The target is a bacterial thioesterase domain-containing protein: MKDVFKNLVPPPTAQLLGWELIDVDVEQGTIRIAFHPDERMLNPHGTVQGGIVAAMLDDTMVPALYALTGGQYLASTIDLNVSFIRPVQPGRVIAEGRVVNRGRSVVFMEAELLSEDGKLLARATSSGIPIELAK

The starting binder is an antibody Fv: VH: EVQLVQSGAEVKKPGSSVKVSCKASGGMFSGRRISWVRQAPGQGLEWMGGIRPFLDTTNYAQKFQGRVTITADESTSTAYMELSSLRSEDTAVYYCARRGGLLISGSGSWGQGTLVTVSS VL: NFMLTQPHSVSESPGKTVTISCTRSSGSFSDSFLYWYQQRPGSAPTTVIYRGSKRPSGVPDRFSGSIDSSSNSASLTISGLKTEDEADYYCQSEDFANDLDVFGGGTKLTVL

Predicted starting complex, target first:
Amino acid sequence: MKDVFKNLVPPPTAQLLGWELIDVDVEQGTIRIAFHPDERMLNPHGTVQGGIVAAMLDDTMVPALYALTGGQYLASTIDLNVSFIRPVQPGRVIAEGRVVNRGRSVVFMEAELLSEDGKLLARATSSGIPIELAK
Amino acid sequence: EVQLVQSGAEVKKPGSSVKVSCKASGGMFSGRRISWVRQAPGQGLEWMGGIRPFLDTTNYAQKFQGRVTITADESTSTAYMELSSLRSEDTAVYYCARRGGLLISGSGSWGQGTLVTVSS
Amino acid sequence: NFMLTQPHSVSESPGKTVTISCTRSSGSFSDSFLYWYQQRPGSAPTTVIYRGSKRPSGVPDRFSGSIDSSSNSASLTISGLKTEDEADYYCQSEDFANDLDVFGGGTKLTVL
Repeated sequence: MKDVFKNLVPPPTAQLLGWELIDVDVEQGTIRIAFHPDERMLNPHGTVQGGIVAAMLDDTMVPALYALTGGQYLASTIDLNVSFIRPVQPGRVIAEGRVVNRGRSVVFMEAELLSEDGKLLARATSSGIPIELAK
Repeated sequence: EVQLVQSGAEVKKPGSSVKVSCKASGGMFSGRRISWVRQAPGQGLEWMGGIRPFLDTTNYAQKFQGRVTITADESTSTAYMELSSLRSEDTAVYYCARRGGLLISGSGSWGQGTLVTVSS
Repeated sequence: NFMLTQPHSVSESPGKTVTISCTRSSGSFSDSFLYWYQQRPGSAPTTVIYRGSKRPSGVPDRFSGSIDSSSNSASLTISGLKTEDEADYYCQSEDFANDLDVFGGGTKLTVL
């Protein structure tokens, strides 16, 4: 098996969001990520800002394509559609992402954001352009 | 779906160790956690610990901490569970298992089980 | 840490409906980390429910799962019982905070 994540340096946005790889299935193109939003990311009501929630979901779906392609492709986002189901509190949260359909020119992806006890917080769909990574 | 094929039954003496293998076949050795679960005769399933081969990280149930070692060899797509200082109470069927993901149907993959008998 | 408690056994006649409970000792139950396994005699377990209520491909729709927040319990319901449903059934939950898997004690289903 090839370990496409062992040598990966997380991008600055992943580091900012506390991106932590938990589980991956390279055959099915699925991934589980933990994130660590903190008090700096709150709206005036004291919950994580919606734009930050969207960023976490996006940073889950793109690595799912990376895993499925053995590290050959990343997605350049065309659209990102987010449904906000429950307020997101600061602290550790869990996202699961997957590649729904991979075409030659367009990839479709989805993700869900869960509390640490597994309650659904948000869900997203996305489409993107697969971008081949240089050697 | 990837199949998990385990090593054969073993008979061991008290105080010795056993090492059970679990080979993934028909697919890639994924980064999903591979767990070891045992079942003593007439008893339920008991989680012992697991390994994430991609991250090379392990976690063990407190009951087995210090006696169990779980490893993986990516080149052979094989996980191993070694249990030391065996006692008669360790007589059980030992399973390896890989759970399904949350977004994909969770058919899960369980090995066929390995009977370990500890007797004098 | 939490425990999952199941009845030791349940029985019911062919064609009828049975419900097997799984009660969590502390904290709130979440369906996202809840699984049900079937184990026939002499065989390894197989998944019949994931995410609390979803069926893997190939599992008949007479198997269903639910969570009742008021009693902090999960249920596996099998309708139209068949003799081949006679097996042991286990609930299992991830304890994500402690990176553990927790199994219920198992329930023996007898189809009389």

Binder residues carry the prefix H: or L: for the heavy or light chain, target residues have no prefix, and numbering is sequential along each chain. All structures and outcomes here are computed predictions, untested by experiment.

The site lies mostly on strands and their adjoining loops. Heavy-chain loops CDR-H1 and CDR-H2 follow the stretch from Leu21 to Glu27 and reach the helix bearing Phe5, while CDR-H3 lies across Thr30, Glu96 and Arg98. The light chain meets Arg32, Ile94 and the loop around Gly118. Each mutant is compared with the parent, the best design so far.

The first mutant combines L:Phe33Tyr and L:Phe96Tyr, and it is predicted to bind far more loosely than the parent. In the parent, L:Phe33 in CDR-L1 rests on Asp117 and Gly118, and L:Phe96 in CDR-L3 sits among Ile22, Arg92, Ile94 and Glu116. Each added hydroxyl needs room and a hydrogen-bond partner, which one or both sites may lack. The mutant cannot be placed reliably on the target, so neither change can be singled out. Both are dropped.

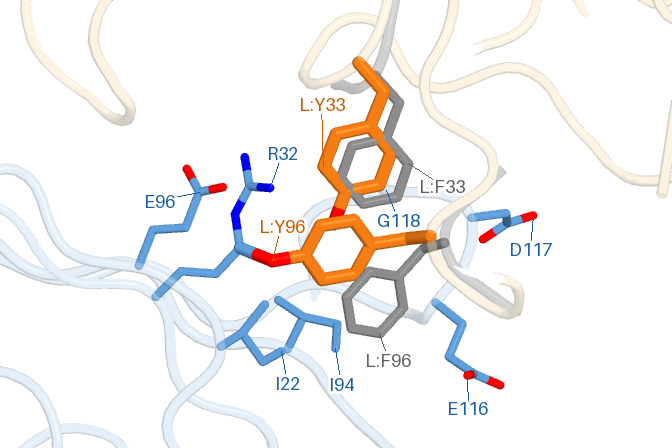
L:Phe96Tyr and L:Phe33Tyr, with old side chains in gray, new ones in orange, and target residues including Ile22, Ile94 and Asp117 in blue. In every panel, a dashed line is a polar contact in that particular model; the text goes by what most predictions agree on, which may be fewer bonds.

The expected effect of H:Arg52Val with H:Ile104Val on affinity is strongly detrimental. H:Arg52 in CDR-H2 hydrogen-bonds to the Ile22 backbone, and H:Ile104 in CDR-H3 lies against Gln28, Thr30 and Arg98. A valine side chain cannot make that bond and has less reach than isoleucine. Either loss could matter, but no dependable model of the complex emerges, and the parent stays.

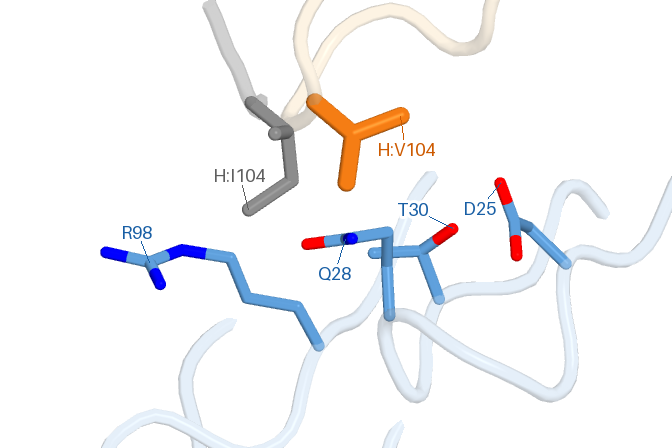
H:Ile104Val beside Asp25, Gln28, Thr30 and Arg98.

On this prediction, H:Leu55Ser with L:Phe96Leu would make binding stronger. In CDR-H2, the serine gives up leucine's contact with Leu21 and finds no lasting replacement. L:Leu96 keeps only Glu116 of the ring's former neighbours, and L:Phe33 loses its packing too. These losses do not explain the gain, and neither change can take sole credit. The pair is carried forward.

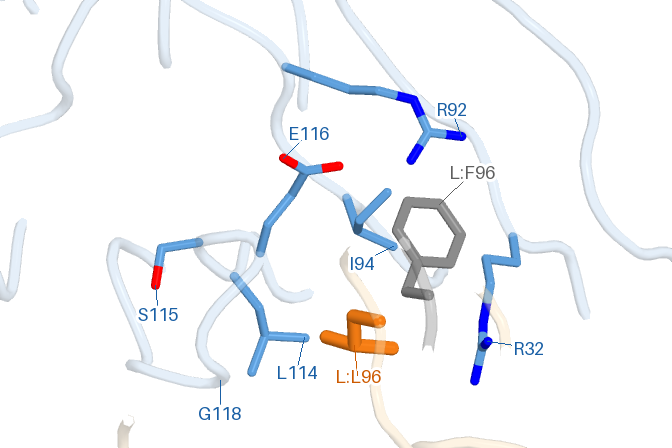
L:Phe96Leu with target residues including Arg92, Ile94 and Glu116.

Summed up briefly, the prediction for H:Gly101Ser is much better. The glycine in CDR-H3 only grazes Glu96, whereas serine hydrogen-bonds to it and rests against Thr30. Nearby, H:Arg32 moves its salt bridge from Asp25 to Glu96 and gains a hydrogen bond to Thr30. A small hydroxyl-bearing side chain probably suits this polar spot and helps organize its neighbours. This mutant becomes the parent.

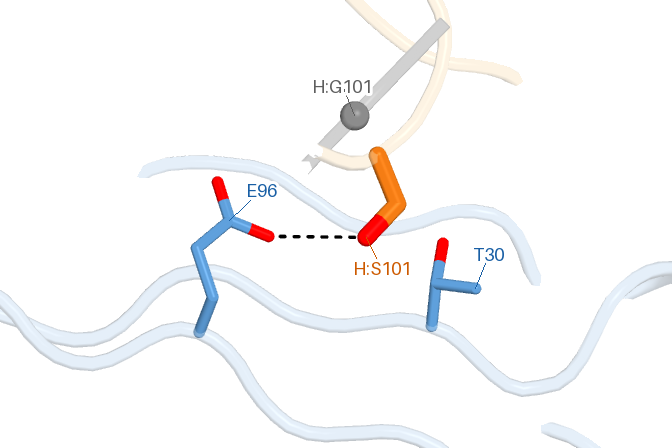
H:Gly101Ser next to Thr30 and Glu96.

H:Arg52Asn with H:Ser101Arg is predicted to be highly detrimental relative to the parent. Here H:Arg52 bonds to the Ile22 backbone and forms a salt bridge with Asp23, while the shorter asparagine merely brushes Ile22. H:Arg101 makes only glancing contacts despite the acids around it, and H:Arg32 swings back from Glu96 to Asp25. Arginine may be too long to use serine's niche, although the losses at H:52 could also account for the result. Neither change is kept.

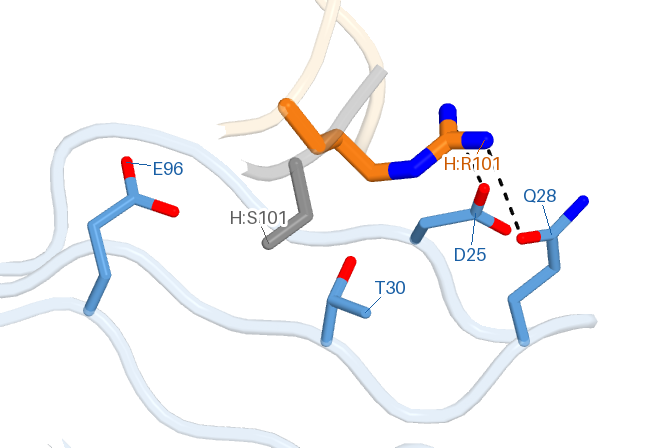
H:Ser101Arg among Asp25, Gln28, Thr30 and Glu96.

Next come L:Phe33Val and L:Glu94Ile, and the resulting binder is modelled as far looser than the parent. In this parent, L:Phe33 covers Leu114, Asp117 and Gly118, and L:Glu94 in CDR-L3 forms a salt bridge with the target's Arg32. Valine offers less surface and isoleucine no charge. Both are plausible costs, though the mutant's position on the target is too uncertain to show them. The parent stands.

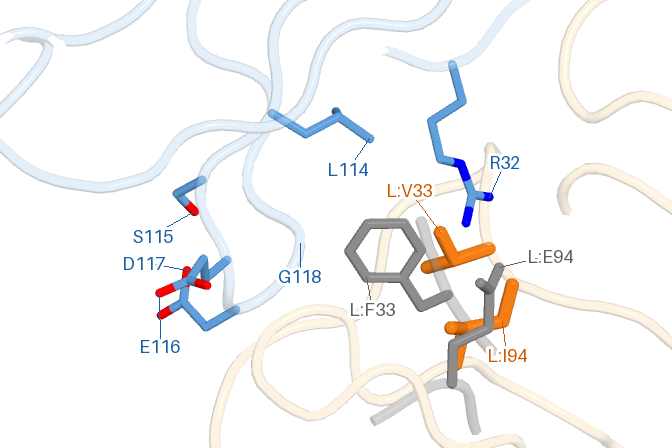
L:Phe33Val and L:Glu94Ile with the target's Arg32 and the stretch from Leu114 to Gly118.

The computed effect of L:Leu96Phe on affinity is beneficial. Leucine at this stage touches only Ile94, whereas the restored ring spans Ile22, Arg92, Ile94 and Glu116, and neighbouring L:Ala97 regains Glu116. A broad ring probably covers the two isoleucines and the carbon stems of the charged residues more fully. Made alone, the change shows that phenylalanine is favored in this background, even though leucine arrived in a successful pair. It is carried forward.

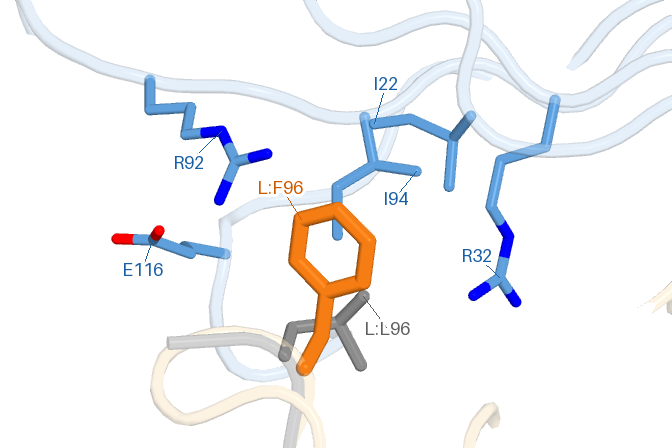
L:Leu96Phe with the target's Ile22, Arg32, Arg92, Ile94 and Glu116.

Predicted binding under H:Met28Thr with L:Ser30Gly is roughly preserved. In CDR-H1, threonine keeps methionine's contact with Glu27, adds hydrogen bonds to it and touches Met1. In CDR-L1, serine's bonds to the backbone from Asp117 to Lys119 give way to a main-chain bond between glycine and Asp117. H:Ser101 also loses its bond to Glu96. Gains and losses may cancel, or each may matter little. The parent is retained.

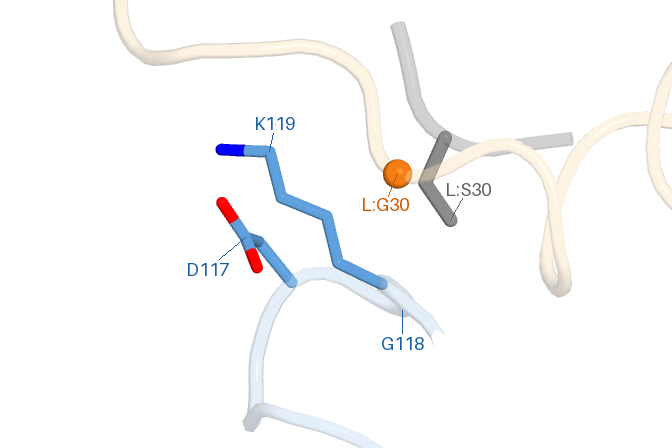
L:Ser30Gly beside Asp117, Gly118 and Lys119.

L:Glu94Ile with L:Phe96Tyr would, by prediction, make binding much weaker. The changes remove the acid paired with the target's Arg32 and add a hydroxyl to the ring lying on Ile22 and Ile94. No trustworthy bound arrangement is found. Each change has now appeared in two poor mutants, which casts suspicion on both without isolating either. They are discarded.

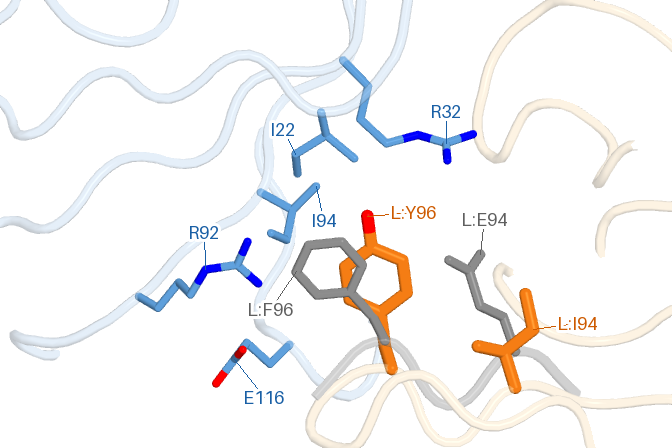
L:Phe96Tyr and L:Glu94Ile near the target's Ile22, Arg32, Arg92, Ile94 and Glu116.

In a word, the prediction for H:Met28Thr alone is neutral. Threonine again adds hydrogen bonds to the existing Glu27 contact, and H:Arg98 gains a salt bridge with Asp25. New polar contacts often just replace bonds to water, which may be why these bring no clear benefit. The parent keeps its methionine.

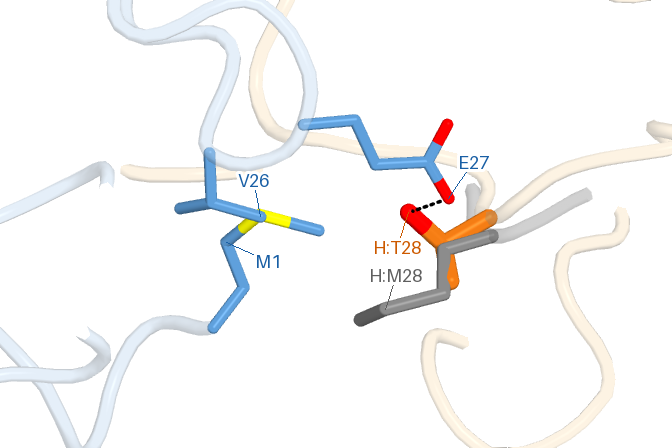
H:Met28Thr alongside Met1, Val26 and Glu27.

H:Arg32Asn with H:Phe54Gly is expected to be severely detrimental to binding. H:Arg32 in CDR-H1 lies along Asp23 and Asp25, pairs with Glu96 and makes a main-chain bond to Val24. H:Phe54 in CDR-H2 nestles among Met1, Lys2, Val24 and Val26. The mutant has no reliable placement, plausibly because it gives up a positive charge and a large nonpolar surface at once. Neither change survives.

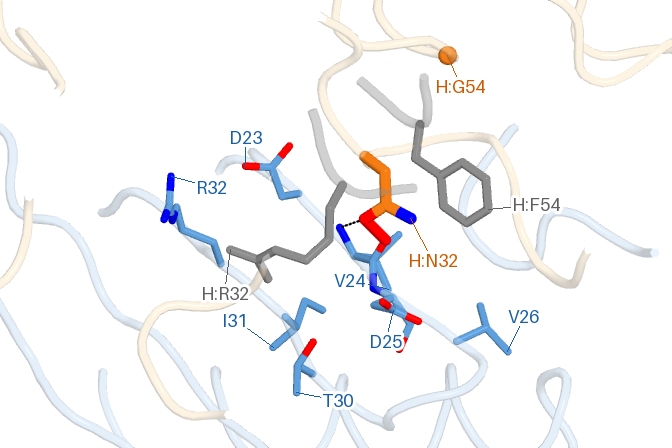
H:Arg32Asn and H:Phe54Gly with target residues including Asp23, Val24, Asp25 and Val26.

With H:Arg32Lys and H:Pro53Trp, the binder is predicted to be about as tight as the parent. Lysine retains the Asp23 contact and the Glu96 salt bridge, suggesting that a long cationic side chain can suffice here. In CDR-H2, tryptophan makes the same backbone bond to Lys2 as proline, and its large ring adds no target contact. The parent is unchanged.

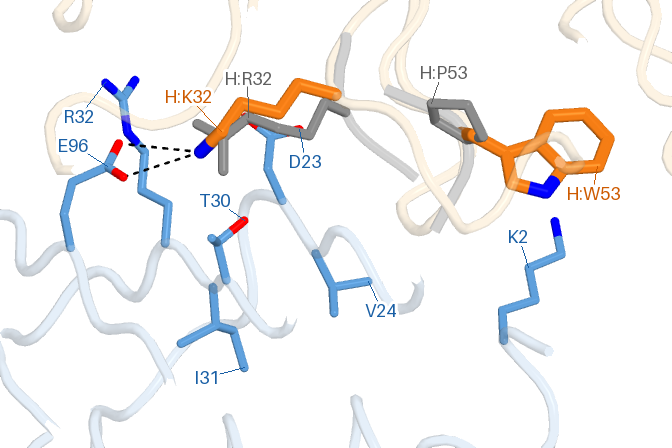
H:Arg32Lys and H:Pro53Trp with target residues including Lys2, Asp23 and Glu96.

The modelled effect of H:Met28Thr with H:Ser55Leu on affinity is beneficial. Threonine simply rests on Glu27, as methionine does. Where serine only skims Leu21 and Ile22, leucine settles against both and reaches Phe5. H:Arg52 also recovers its bond to the Ile22 backbone, and H:Asp56 pairs with Lys6. Since H:Met28Thr alone is neutral on the same parent, the gain probably comes from leucine covering this hydrophobic patch. Both changes are carried forward.

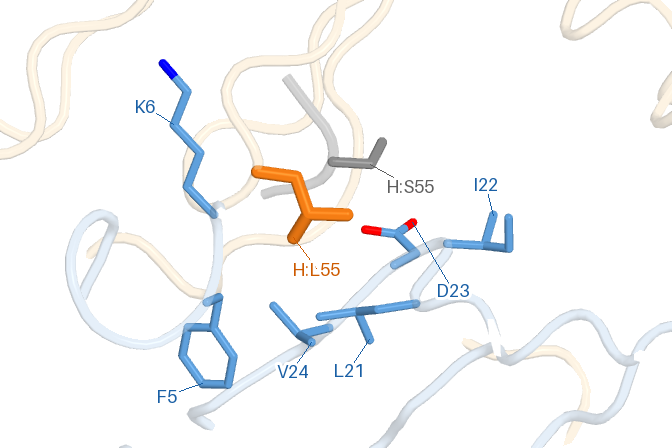
H:Ser55Leu with Phe5, Lys6 and the stretch from Leu21 to Val24.

Predicted binding under H:Ser30His is impaired. This CDR-H1 serine makes a main-chain bond with Val26 and touches Glu27, whereas histidine leans on Met1 and Val26 without that bond. H:Arg32 and H:Arg33 lose polar links to Asp23, and H:Arg52 loses its bond to Ile22. The bulkier ring may shift the loops along the strand, at a cost that extra packing by H:Phe54 does not repay. Serine stays.

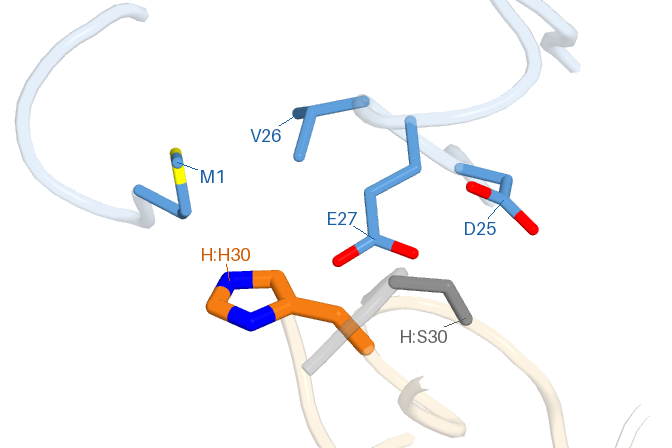
H:Ser30His beside Met1, Asp25, Val26 and Glu27.

The best design overall, predicted to bind far better than the start, differs from it only by H:Met28Thr and H:Gly101Ser: VH: EVQLVQSGAEVKKPGSSVKVSCKASGGTFSGRRISWVRQAPGQGLEWMGGIRPFLDTTNYAQKFQGRVTITADESTSTAYMELSSLRSEDTAVYYCARRGSLLISGSGSWGQGTLVTVSS VL: NFMLTQPHSVSESPGKTVTISCTRSSGSFSDSFLYWYQQRPGSAPTTVIYRGSKRPSGVPDRFSGSIDSSSNSASLTISGLKTEDEADYYCQSEDFANDLDVFGGGTKLTVL

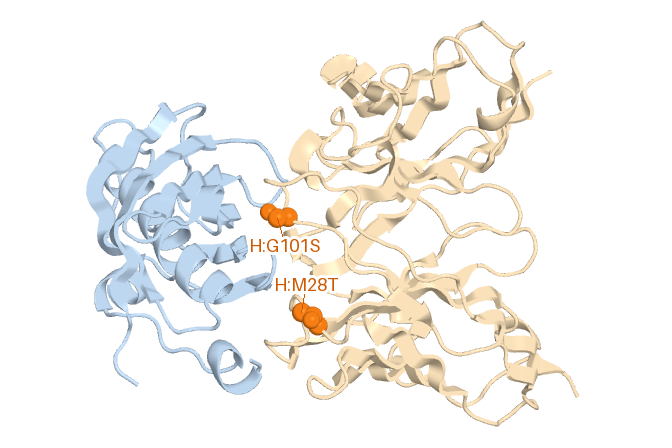
The whole final complex, with the target in pale blue, the binder in pale orange, and the side chains that differ from the start as orange spheres.

Against this target, the predictions favor a small polar side chain at H:101, where serine meets Thr30 and Glu96 and gives the clearest single gain. They also favor nonpolar cover for two patches: phenylalanine at L:96 over Ile22 and Ile94, and leucine at H:55 over Phe5 and Leu21. Those two preferences hold in the later parents, since replacing both together helps in the starting design. Serine is preferred to histidine at H:30, and H:32 appears to suit a positive residue that reaches Glu96, whether arginine or lysine. H:28 and H:53 tolerate the alternatives tried.

Evidence from paired changes alone supports keeping the rings of H:Phe54 and L:Phe33, the reach of H:Ile104, the hydrogen-bonding arginine at H:52 and the acid at L:94 opposite the target's Arg32. The predictions argue against shrinking or neutralizing these residues, putting tyrosine at L:33 or L:96, or placing arginine at H:101.